Q: The target is a DUF7683 domain-containing protein from Treponema, possibly just one domain of it: MLERSITIFDNKTELLIKEIVITPNFSLLKKKYKEELNTDPLLYYEYEIKKDDVEFYKKLIDIDFEFDKYSYFLSCSEVK

The starting antibody Fv, numbered sequentially along each chain: VH: EVKLLESGPGLVAPSESLSITCTISGFSRRNLGVSWIRQPPGKGLEWLGVIATSRLIIFNSLFKSRLSITRDNSKSQVFLEMDSLQTDDTAMYYCAKPDPKYNKTYWGQGTSVTVSS VL: EIVMTQSPKFMSTSIGDRVNITCKATQNVEKYVTWYQQKPGQSPQALIFLASKRATGVPARFTGSGSGTDFTLTINNVKSEDLADYFCLQYFSGEHTFGSGTKLEIK

Predicted structure:
């Protein structure tokens, strides 16, 4: 079973701080990442969330991005 | 500049284990998704597996029982391990990484592994 | 597992010719096929993604077509530097599968 999440890492320690499970509409996710589909049609790879991406992700979750302190990634995991 | 570099043992005795390192430069230490491919001498390409994220690893089902893929983010390295080698595991081993920004896939130069007594 | 049946195994051609190489998938892979070129002594290089989209820097004489289960790589106006092995790859599923390859030789 596959699960998508936003993983949050501390910029100083490089440790995972938090993982927020999301259930995005896959059609909308593919539209966001249409160029990445060239090589990753299932969007299995990790993608860093940057300032330009904030508007998209605020529609999915209610968090305040603090890029000076943290790094954020769209991630995919196999869950049993 | 993006580079992928494989390094491995060169020669391995039958029944022993193989460990190959893919060193990645030109990407974030958290963007280390790679696939592994091998090519026996004079033969075609065999897809071995991919580590897409630290918790999403997919293997070729024919090799699944013998393979492990891990990574060390601090060193920007990905490791392929294969157990119980036989002579037909002799091949060139490659790591490859997609780059959607430039619509291409980067391949290392490969590392030759020979399984022989 | 999705099997890619590639043909022909060998093809001998002349400069200026048109060459077709085919792959058939055992199940629908939509457009998720990559064509690779491997010149002697080199690592493989992607030519075509998504069945028909040329990778950066690939000459226009290479074209890809097909969707679903049937895919074709066409090389128009073959040149001497096209001497290589060619492979298809399905990447529709999580487990990827290469075709067996086609060796292109120049007469």
């Amino acid at each position: 079973m596959l699960e998508r999440s936003i993983t949050i890492f501390d910029n100083k320690t490089e440790l995972l701080i938090k993982e927020i499970v999301i259930t995005p509409n896959f059609s909308l996710l593919k539209k966001k990442y249409k160029e990445e589909l060239n090589t990753d049609p299932l969007l299995y790879y990790e993608y860093e969330i940057k300032k330009d991406d904030v508007e998209f992700y605020k529609k999915l979750i209610d968090i305040d991005f603090e890029f000076d302190k943290y790094s954020y990634f769209l991630s995919c995991s196999e869950v049993k | 500049e993006v580079k992928l570099l494989e390094s491995g043992p060169g020669l391995v005795a039958p029944s022993e284990s193989l460990s190959i390192t893919c060193t990645i430069s030109g990407f974030s230490r958290r963007n280390l998704g790679v696939s592994w491919i091998r090519q026996p001498p004079g033969k075609g390409l065999e897809w071995l597996g991919v580590i897409a994220t630290s918790r999403l690893i997919i293997f070729n089902s024919l090799f699944k029982s013998r393979l492990s893929i891990t990574r060390d983010n601090s060193k920007s390295q990905v490791f392929l391990e294969m157990d119980s080698l036989q002579t037909d595991d002799t091949a060139m081993y490659y790591c490859a990484k997609p780059d959607p920004k430039y619509n291409k896939t980067y391949w290392g130069q490969g590392t030759s592994v020979t399984v022989s007594s | 597992e999705i099997v890619m049946t590639q043909s022909p195994k060998f093809m001998s051609t002349s400069i200026g010719d048109r060459v077709n190489i085919t792959c058939k998938a055992t199940q629908n892979v939509e457009k998720y096929v990559t064509w690779y070129q491997q010149k002697p002594g080199q690592s493989p290089q992607a030519l075509i993604f998504l069945a028909s989209k040329r990778a950066t820097g690939v000459p226009a004489r290479f074209t890809g077509s097909g969707s679903g289960t049937d895919f074709t790589l066409t090389i128009n106006n073959v040149k001497s530097e096209d001497l290589a092995d060619y492979f298809c790859l399905q990447y529709f599923s999580g487990e990827h599968t290469f075709g067996s390859g086609t060796k292109l030789e120049i007469k």

A: All structures and binding changes here are computed predictions, not observations.

Q: The first round pairs heavy A52G with light Y91F. Heavy Ala52 rests against target Tyr44 and Tyr45; light Tyr91 contacts target Asn38, Thr39 and Pro41 and hydrogen-bonds to the Asn38 backbone. If built, would this variant outbind the starting design?

A: Probably not; it is predicted to fall far short. No reliable binding pose emerges. Losing a methyl group or a hydroxyl could matter, but their effects can't be separated.

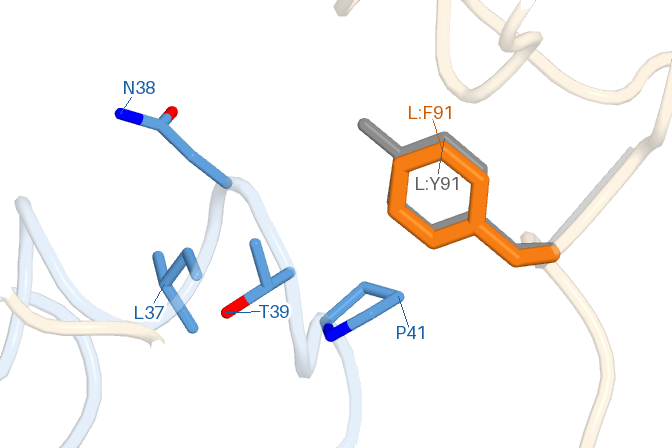
Light Y91F beside target Asn38, Thr39 and Pro41, with the old side chain gray, the new one orange and target residues blue. Each close-up shows one of several predicted models, with close polar atoms joined by dashes; the text follows the consensus of the predictions, so the two can differ.

Q: Should I prioritize heavy R30V with L56Q? Heavy Arg30 lies against target Phe9, Glu14 and Phe73, bonding to the Glu14 backbone; heavy Leu56 meets target Tyr44 and Cys76.

A: No; predicted binding falls sharply. The placement is again uncertain. Valine may be too short for the aromatic patch, or glutamine too polar to replace leucine.

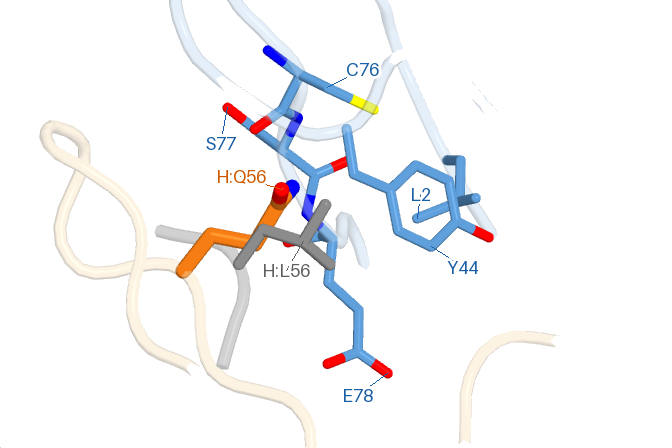
Heavy L56Q near target Tyr44 and Cys76, with the variant superimposed on the earlier design's pose.

Q: Predict the outcome of heavy R30Y with R55H. Heavy Arg30 covers that aromatic patch, while heavy Arg55 forms a salt bridge with target Glu19, a hydrogen bond to Ser77 and a backbone pairing with Glu78.

A: Complex formation is predicted to be strongly disfavoured. There is no dependable pose to inspect, though a shorter, mostly neutral histidine would plausibly forfeit the salt bridge.

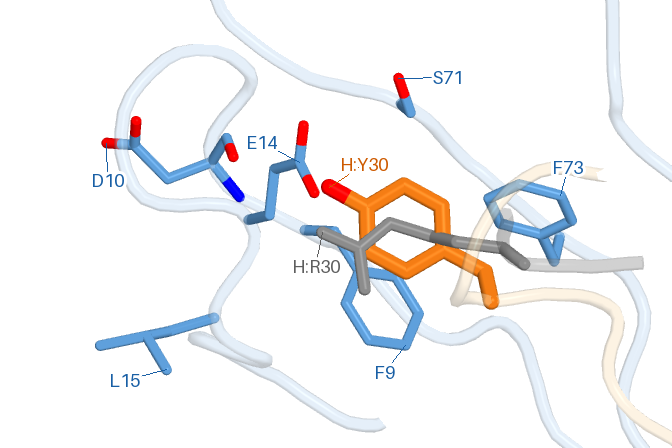
Heavy R30Y near target Phe9, Glu14 and Phe73.

Q: In CDR-H2, heavy Thr53 touches target Glu46 and hydrogen-bonds to the Cys76 backbone; heavy Ser54 has no lasting contact. Would heavy T53S with S54E beat the starting design?

A: Most likely, yes; predicted binding improves, making this the incumbent. Heavy Ser53 keeps both interactions, and heavy Glu54 only grazes target Glu46. These contacts don't explain the gain.

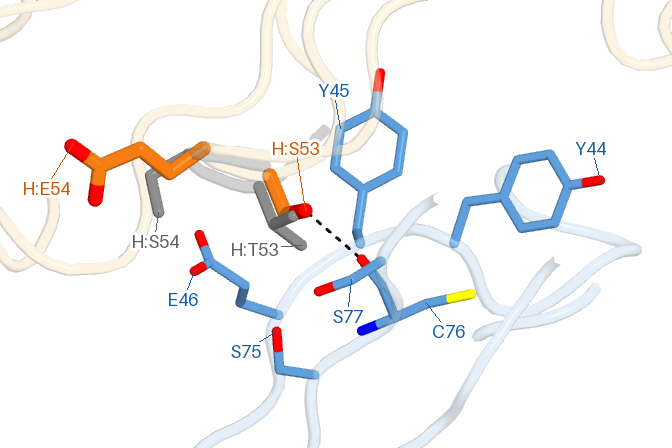
Heavy T53S and S54E near target Glu46 and Cys76.

Q: Is heavy I58P and P98N with light K53Y worth prioritizing? Heavy Ile58 meets target Tyr44, heavy Pro98 meets target Thr39 and Tyr45, and light Lys53 touches target Asn38 and pairs with Glu35.

A: No; expected binding drops steeply. Heavy Pro58 still reaches target Tyr44, but heavy Asn98 loses Tyr45 and light Tyr53 disengages. Giving up both ring packing and a salt bridge may account for it.

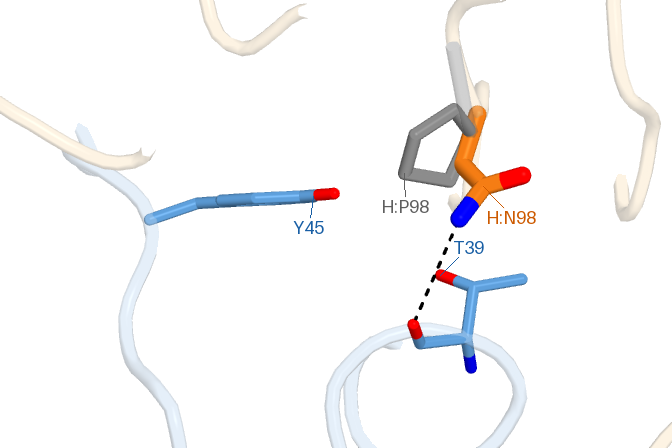
Heavy P98N beside target Thr39 and Tyr45.

Q: What is the forecast for heavy L56Y and P100R with light Y91M? Heavy Leu56 now contacts target Leu2, Tyr44 and Cys76, heavy Pro100 touches target Glu36, and light Tyr91 holds the target's Asn38–Pro41 stretch.

A: The complex is predicted to be much less favourable. Heavy Tyr56 trades target Cys76 for Ser77 and Glu78, and heavy Arg100 moves to target Tyr45, Tyr47 and the Glu46 backbone. Light Met91 keeps only target Pro41, and heavy Ile58 loses target Tyr44. The new contacts apparently don't compensate.

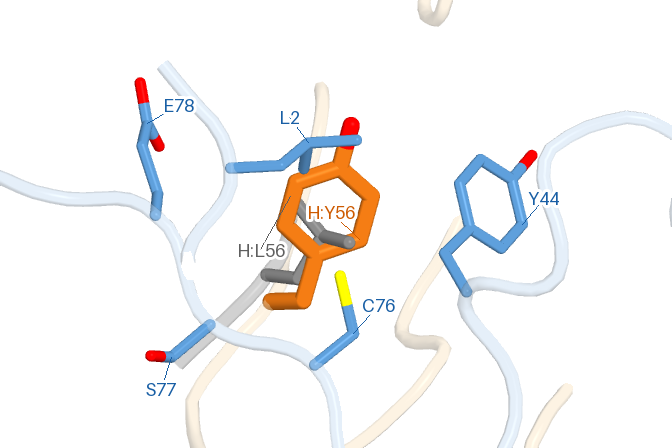
Heavy L56Y among target Leu2, Tyr44, Cys76, Ser77 and Glu78.

Q: Heavy Arg30 contacts target Phe9, Phe73 and the Glu14 backbone, and light Phe92 brushes target Leu42. Would heavy R30Y with light F92L outbind the incumbent?

A: Probably, yes; it is predicted to bind better and becomes the incumbent. Heavy Tyr30 lacks the hydrogen bond but spreads over target Phe9, Glu14, Ser71 and Phe73, while light Leu92 skims target Pro41 and Leu42. Heavy Lys101 also reaches target Glu36. Either edit could be responsible, and tyrosine's acceptability here casts suspicion on R55H earlier.

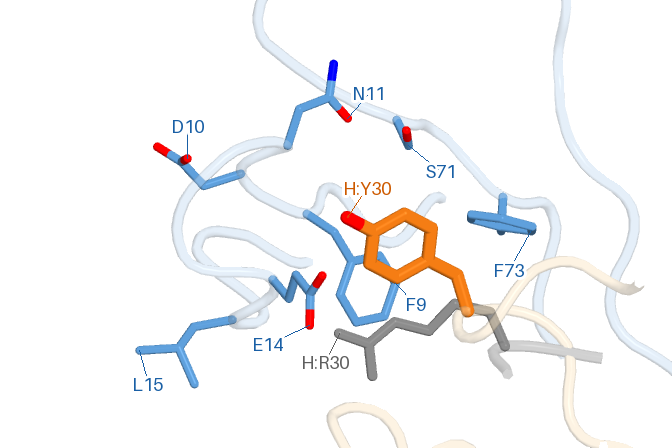
Heavy R30Y beside target Phe9, Glu14, Ser71 and Phe73.

Q: Should I make heavy R55L and N103T with light Y32W a priority? Heavy Arg55 engages target Glu19, Ser77 and Glu78; heavy Asn103 grazes target Glu35, Asn38 and Thr39; light Tyr32 leans on target Pro41.

A: No; modelled binding falls a long way. Heavy Thr103 meets target Asn38 and light Trp32 retains target Pro41, but heavy Leu55 merely rests on target Ser77. Heavy Ser53 also loses its bond to target Cys76. The weakened polar network is a likely contributor.

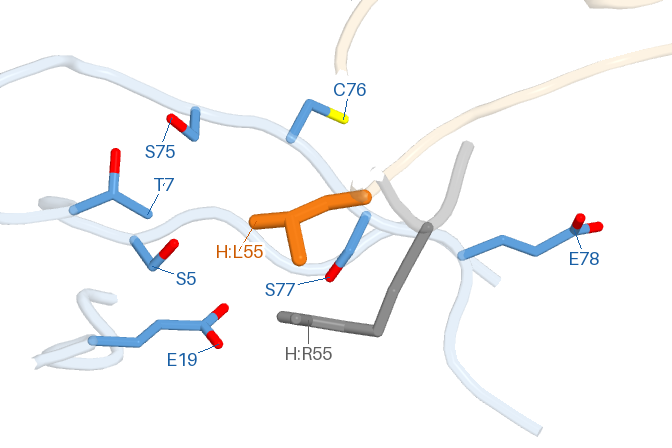
Heavy R55L near target Glu19, Ser77 and Glu78.

Q: Predict the effect of heavy A52G and P100L with light Y32N. Heavy Ala52 sits against target Tyr44 and Tyr45, heavy Pro100 against target Glu36 and Tyr47, and light Tyr32 against target Pro41.

A: Complex formation is predicted to suffer greatly. Heavy Gly52 and light Asn32 make only glancing contact, and heavy Leu100 exchanges target Glu36 for Tyr45. Shrinking the first two probably leaves target rings poorly covered.

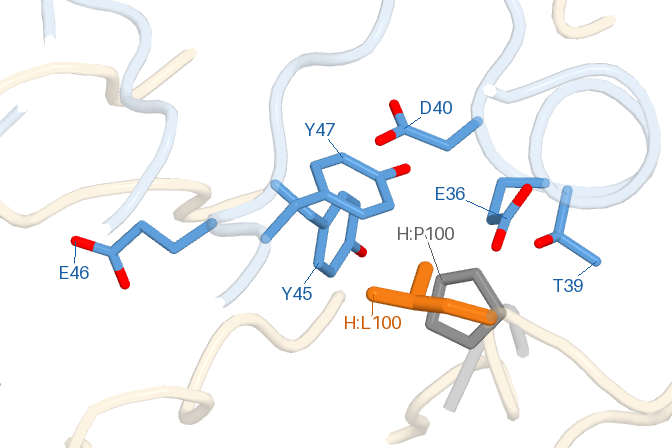
Heavy P100L near target Glu36, Tyr45 and Tyr47.

Q: Heavy Ile58 contacts target Tyr44, and light Tyr91 bonds to the target's Asn38 backbone while covering Asn38, Thr39 and Pro41. Would heavy I58F with light Y91N surpass the incumbent?

A: Probably not; it is expected to bind less well. Heavy Phe58 keeps target Tyr44. Light Asn91 preserves the hydrogen bond but none of the packing, suggesting that the ring matters too.

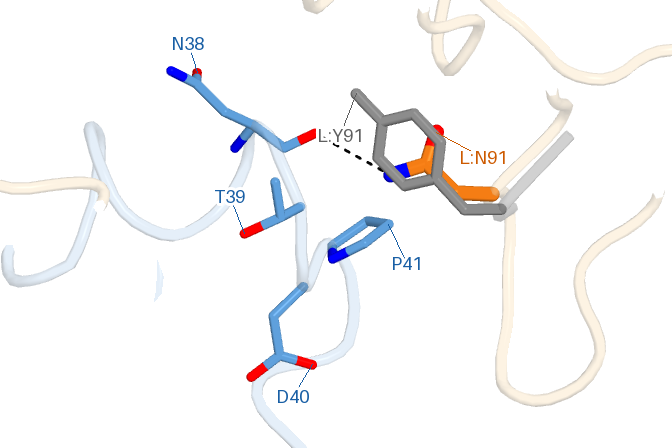
Light Y91N beside target Asn38, Thr39 and Pro41.

Q: Does heavy Y30R with K101P deserve priority? Heavy Tyr30 spans target Phe9, Glu14, Ser71 and Phe73; heavy Lys101 touches target Glu36.

A: No; predicted binding declines. Heavy Arg30 keeps just the phenylalanines, and heavy Pro101 has no stable contact. Proline may disturb CDR-H3 as well as removing a positive charge near an acidic helix, but neither edit is isolated.

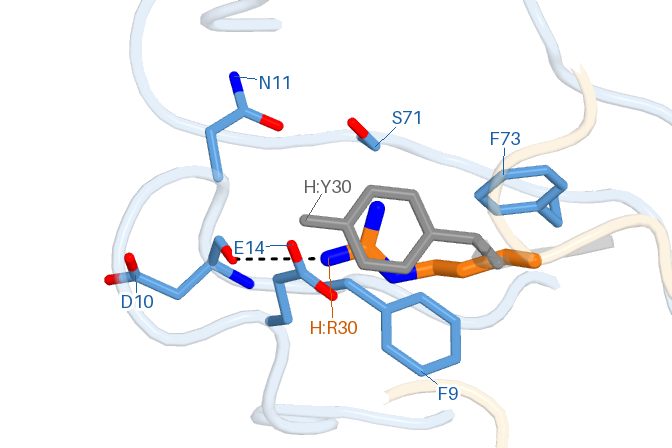
Heavy Y30R near target Phe9, Glu14, Ser71 and Phe73.

Q: What should I expect from heavy R29F and S35Y with light L50I? Heavy Arg29 forms a salt bridge with target Glu14, heavy Ser35 brushes target Tyr45, and light Leu50 contacts target Asn38.

A: Complex formation is predicted to be disfavoured. Heavy Phe29 loses touch with the target, heavy Tyr35 only skims target Thr39 and Tyr45, and light Ile50 retains target Asn38. The missing salt bridge is a plausible cause, although light Lys53 regains one with target Glu35.

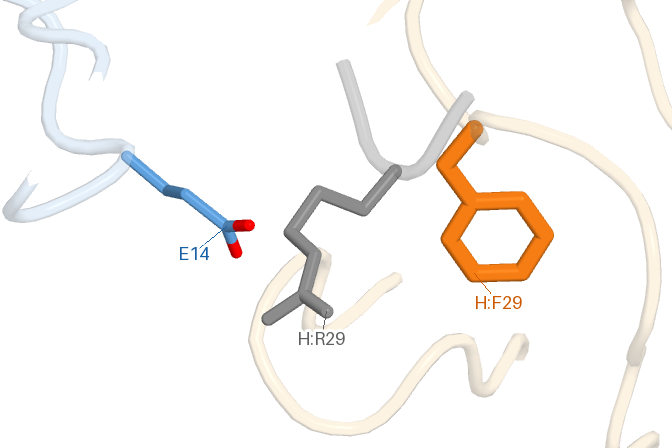
Heavy R29F near target Glu14.

Q: Take heavy I58G with light Y91D, replacing the isoleucine on target Tyr44 and the tyrosine on target Asn38, Thr39 and Pro41. Would that beat the incumbent?

A: Probably not; it is predicted to trail badly. Heavy Gly58 loses its contact, and light Asp91 scarcely reaches target Pro41. New hydrogen bonds elsewhere seem unable to offset stripping two packing side chains.

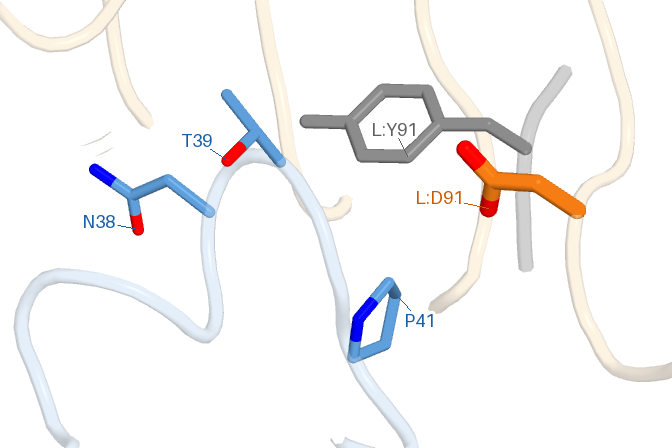
Light Y91D beside target Asn38, Thr39 and Pro41.

Q: Should I prioritize heavy Y30R with light L50I and A55H? Heavy Tyr30 covers the target's Phe9–Phe73 patch, light Leu50 touches target Asn38, and light Ala55 makes no regular contact.

A: Yes; predicted binding rises, and this becomes the incumbent. Heavy Arg30 meets both phenylalanines and recovers its bond to the target's Glu14 backbone. Light Ile50 keeps target Asn38, light His55 stays out of contact, and heavy Pro100 gains target Thr39. Since Y30R and L50I each appeared in weaker variants, the source of the gain is unclear.

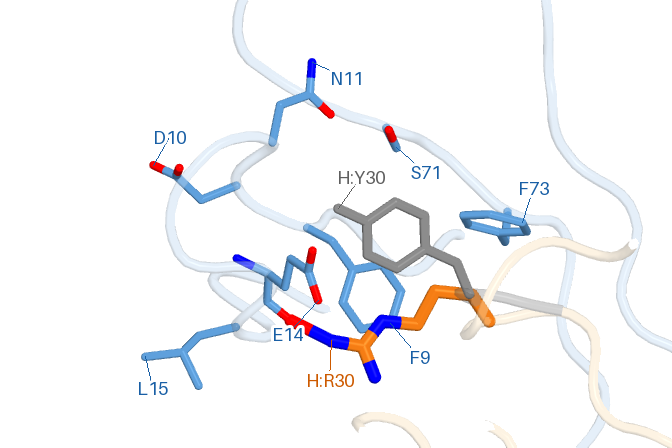
Heavy Y30R beside target Phe9, Glu14 and Phe73.

Q: Predict the result of heavy R55L and P100D with light G94R. Heavy Arg55 holds target Glu19, Ser77 and Glu78; heavy Pro100 contacts target Glu36, Thr39 and Tyr47; light Gly94 grazes target Leu42 and Tyr44.

A: The complex is predicted to be less favourable. Light Arg94 reaches target Tyr44, but heavy Leu55 again keeps only Ser77 packing, and heavy Asp100 puts negative charge beside target Glu36. Heavy Arg29 and Arg71 also lose their salt bridges, so poorer charge matching probably contributes.

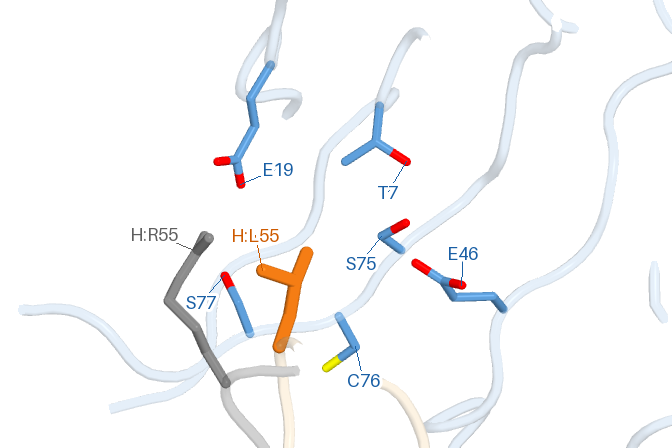
Heavy R55L near target Glu19 and Ser77.

Q: Heavy Ala52 touches target Tyr44 and Tyr45, and heavy Pro100 touches target Glu36, Thr39 and Tyr47. Would heavy A52L with P100F outbind the incumbent?

A: Probably not; predicted binding is weaker. Heavy Leu52 keeps both tyrosines and heavy Phe100 adds target Asp40 and Tyr45, while heavy Val50 loses Tyr45. Crowding is possible, but the contacts don't clearly explain the decline.

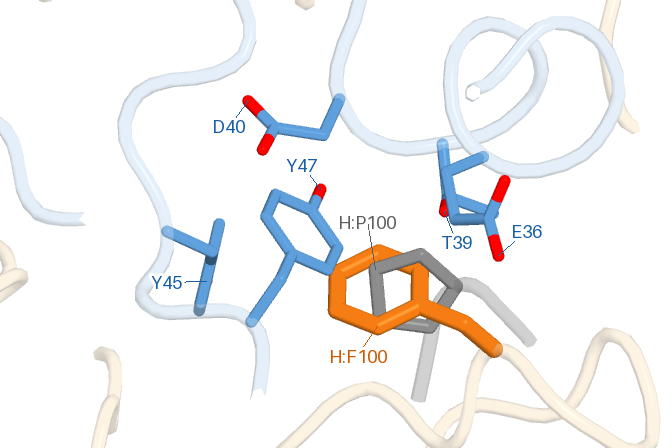
Heavy P100F among target Glu36, Thr39, Asp40, Tyr45 and Tyr47.

Q: Is there reason to prioritize heavy V34S with light Y32F? Heavy Val34 brushes target Tyr45, and light Tyr32 rests on target Pro41.

A: No particular reason; expected binding is about unchanged, so the incumbent stays. Both contacts persist, suggesting that target Pro41 needs the ring rather than its hydroxyl.

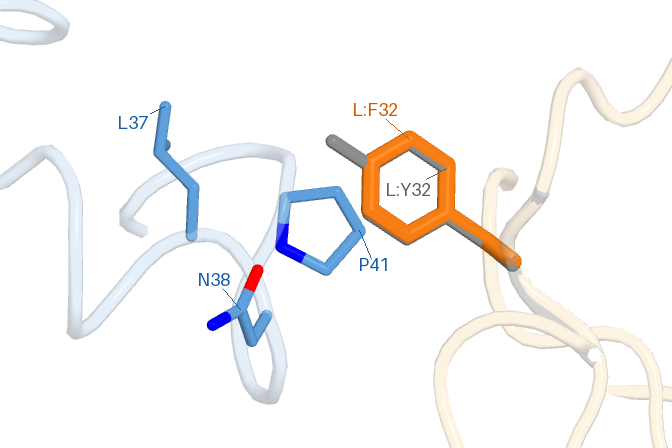
Light Y32F beside target Pro41.

Q: What is predicted for heavy R30M, A52I and E54L? Heavy Arg30 engages target Phe9, Phe73 and the Glu14 backbone; heavy Ala52 meets target Tyr44 and Tyr45; heavy Glu54 grazes target Glu46.

A: Complex formation is predicted to be disfavoured. Heavy Met30 keeps the phenylalanines and adds target Ser71 without the hydrogen bond, a loss tyrosine tolerated. Heavy Ile52 retains both tyrosines, heavy Leu54 skims target Leu16, and heavy Ser53 slips off target Glu46. Extra bulk may shift CDR-H2, though that is uncertain.

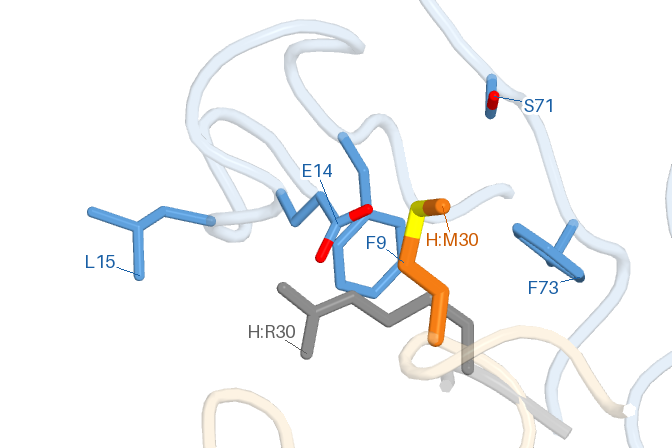
Heavy R30M near target Phe9, Ser71 and Phe73.

Q: Which design is best overall?

A: The one carrying heavy T53S and S54E with light L50I, A55H and F92L, heavy position 30 having returned to arginine. It is predicted to bind far better than the start, with a confidently modelled interface: VH: EVKLLESGPGLVAPSESLSITCTISGFSRRNLGVSWIRQPPGKGLEWLGVIASERLIIFNSLFKSRLSITRDNSKSQVFLEMDSLQTDDTAMYYCAKPDPKYNKTYWGQGTSVTVSS VL: EIVMTQSPKFMSTSIGDRVNITCKATQNVEKYVTWYQQKPGQSPQALIFIASKRHTGVPARFTGSGSGTDFTLTINNVKSEDLADYFCLQYLSGEHTFGSGTKLEIK

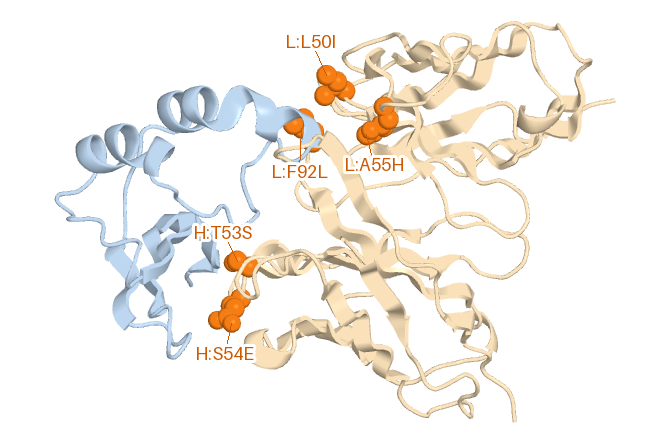
The whole final complex, with the target pale blue, the binder pale orange and side chains differing from the start as orange spheres.

Q: What does this target want from a binder?

A: The predictions favour positive charges facing its glutamates: heavy Arg29 at target Glu14, heavy Arg55 at Glu19 and heavy Arg71 at Glu46. Heavy Ser53 and Arg55 also hydrogen-bond along the target's Cys76–Glu78 strand.

Around target Tyr44 and Tyr45, they favour snug nonpolar packing from heavy Val50, Ala52, Leu56, Ile58 and Pro98, with heavy Pro100 against target Glu36, Thr39 and Tyr47. Target Phe9 and Phe73 accept arginine or tyrosine at heavy 30. The target's Asn38–Pro41 stretch is best served by light Tyr91, which combines a ring with a hydrogen bond, supported by tyrosine or phenylalanine at light 32 and an aliphatic residue at light 50.

Since edits came in groups, individual blame remains an inference. Still, the predictions argue against replacing heavy Arg29, heavy Arg55 or light Tyr91, shrinking or enlarging heavy Ala52, putting glycine at heavy 58, placing an acid beside target Glu36, or adding bulk simply to gain contacts.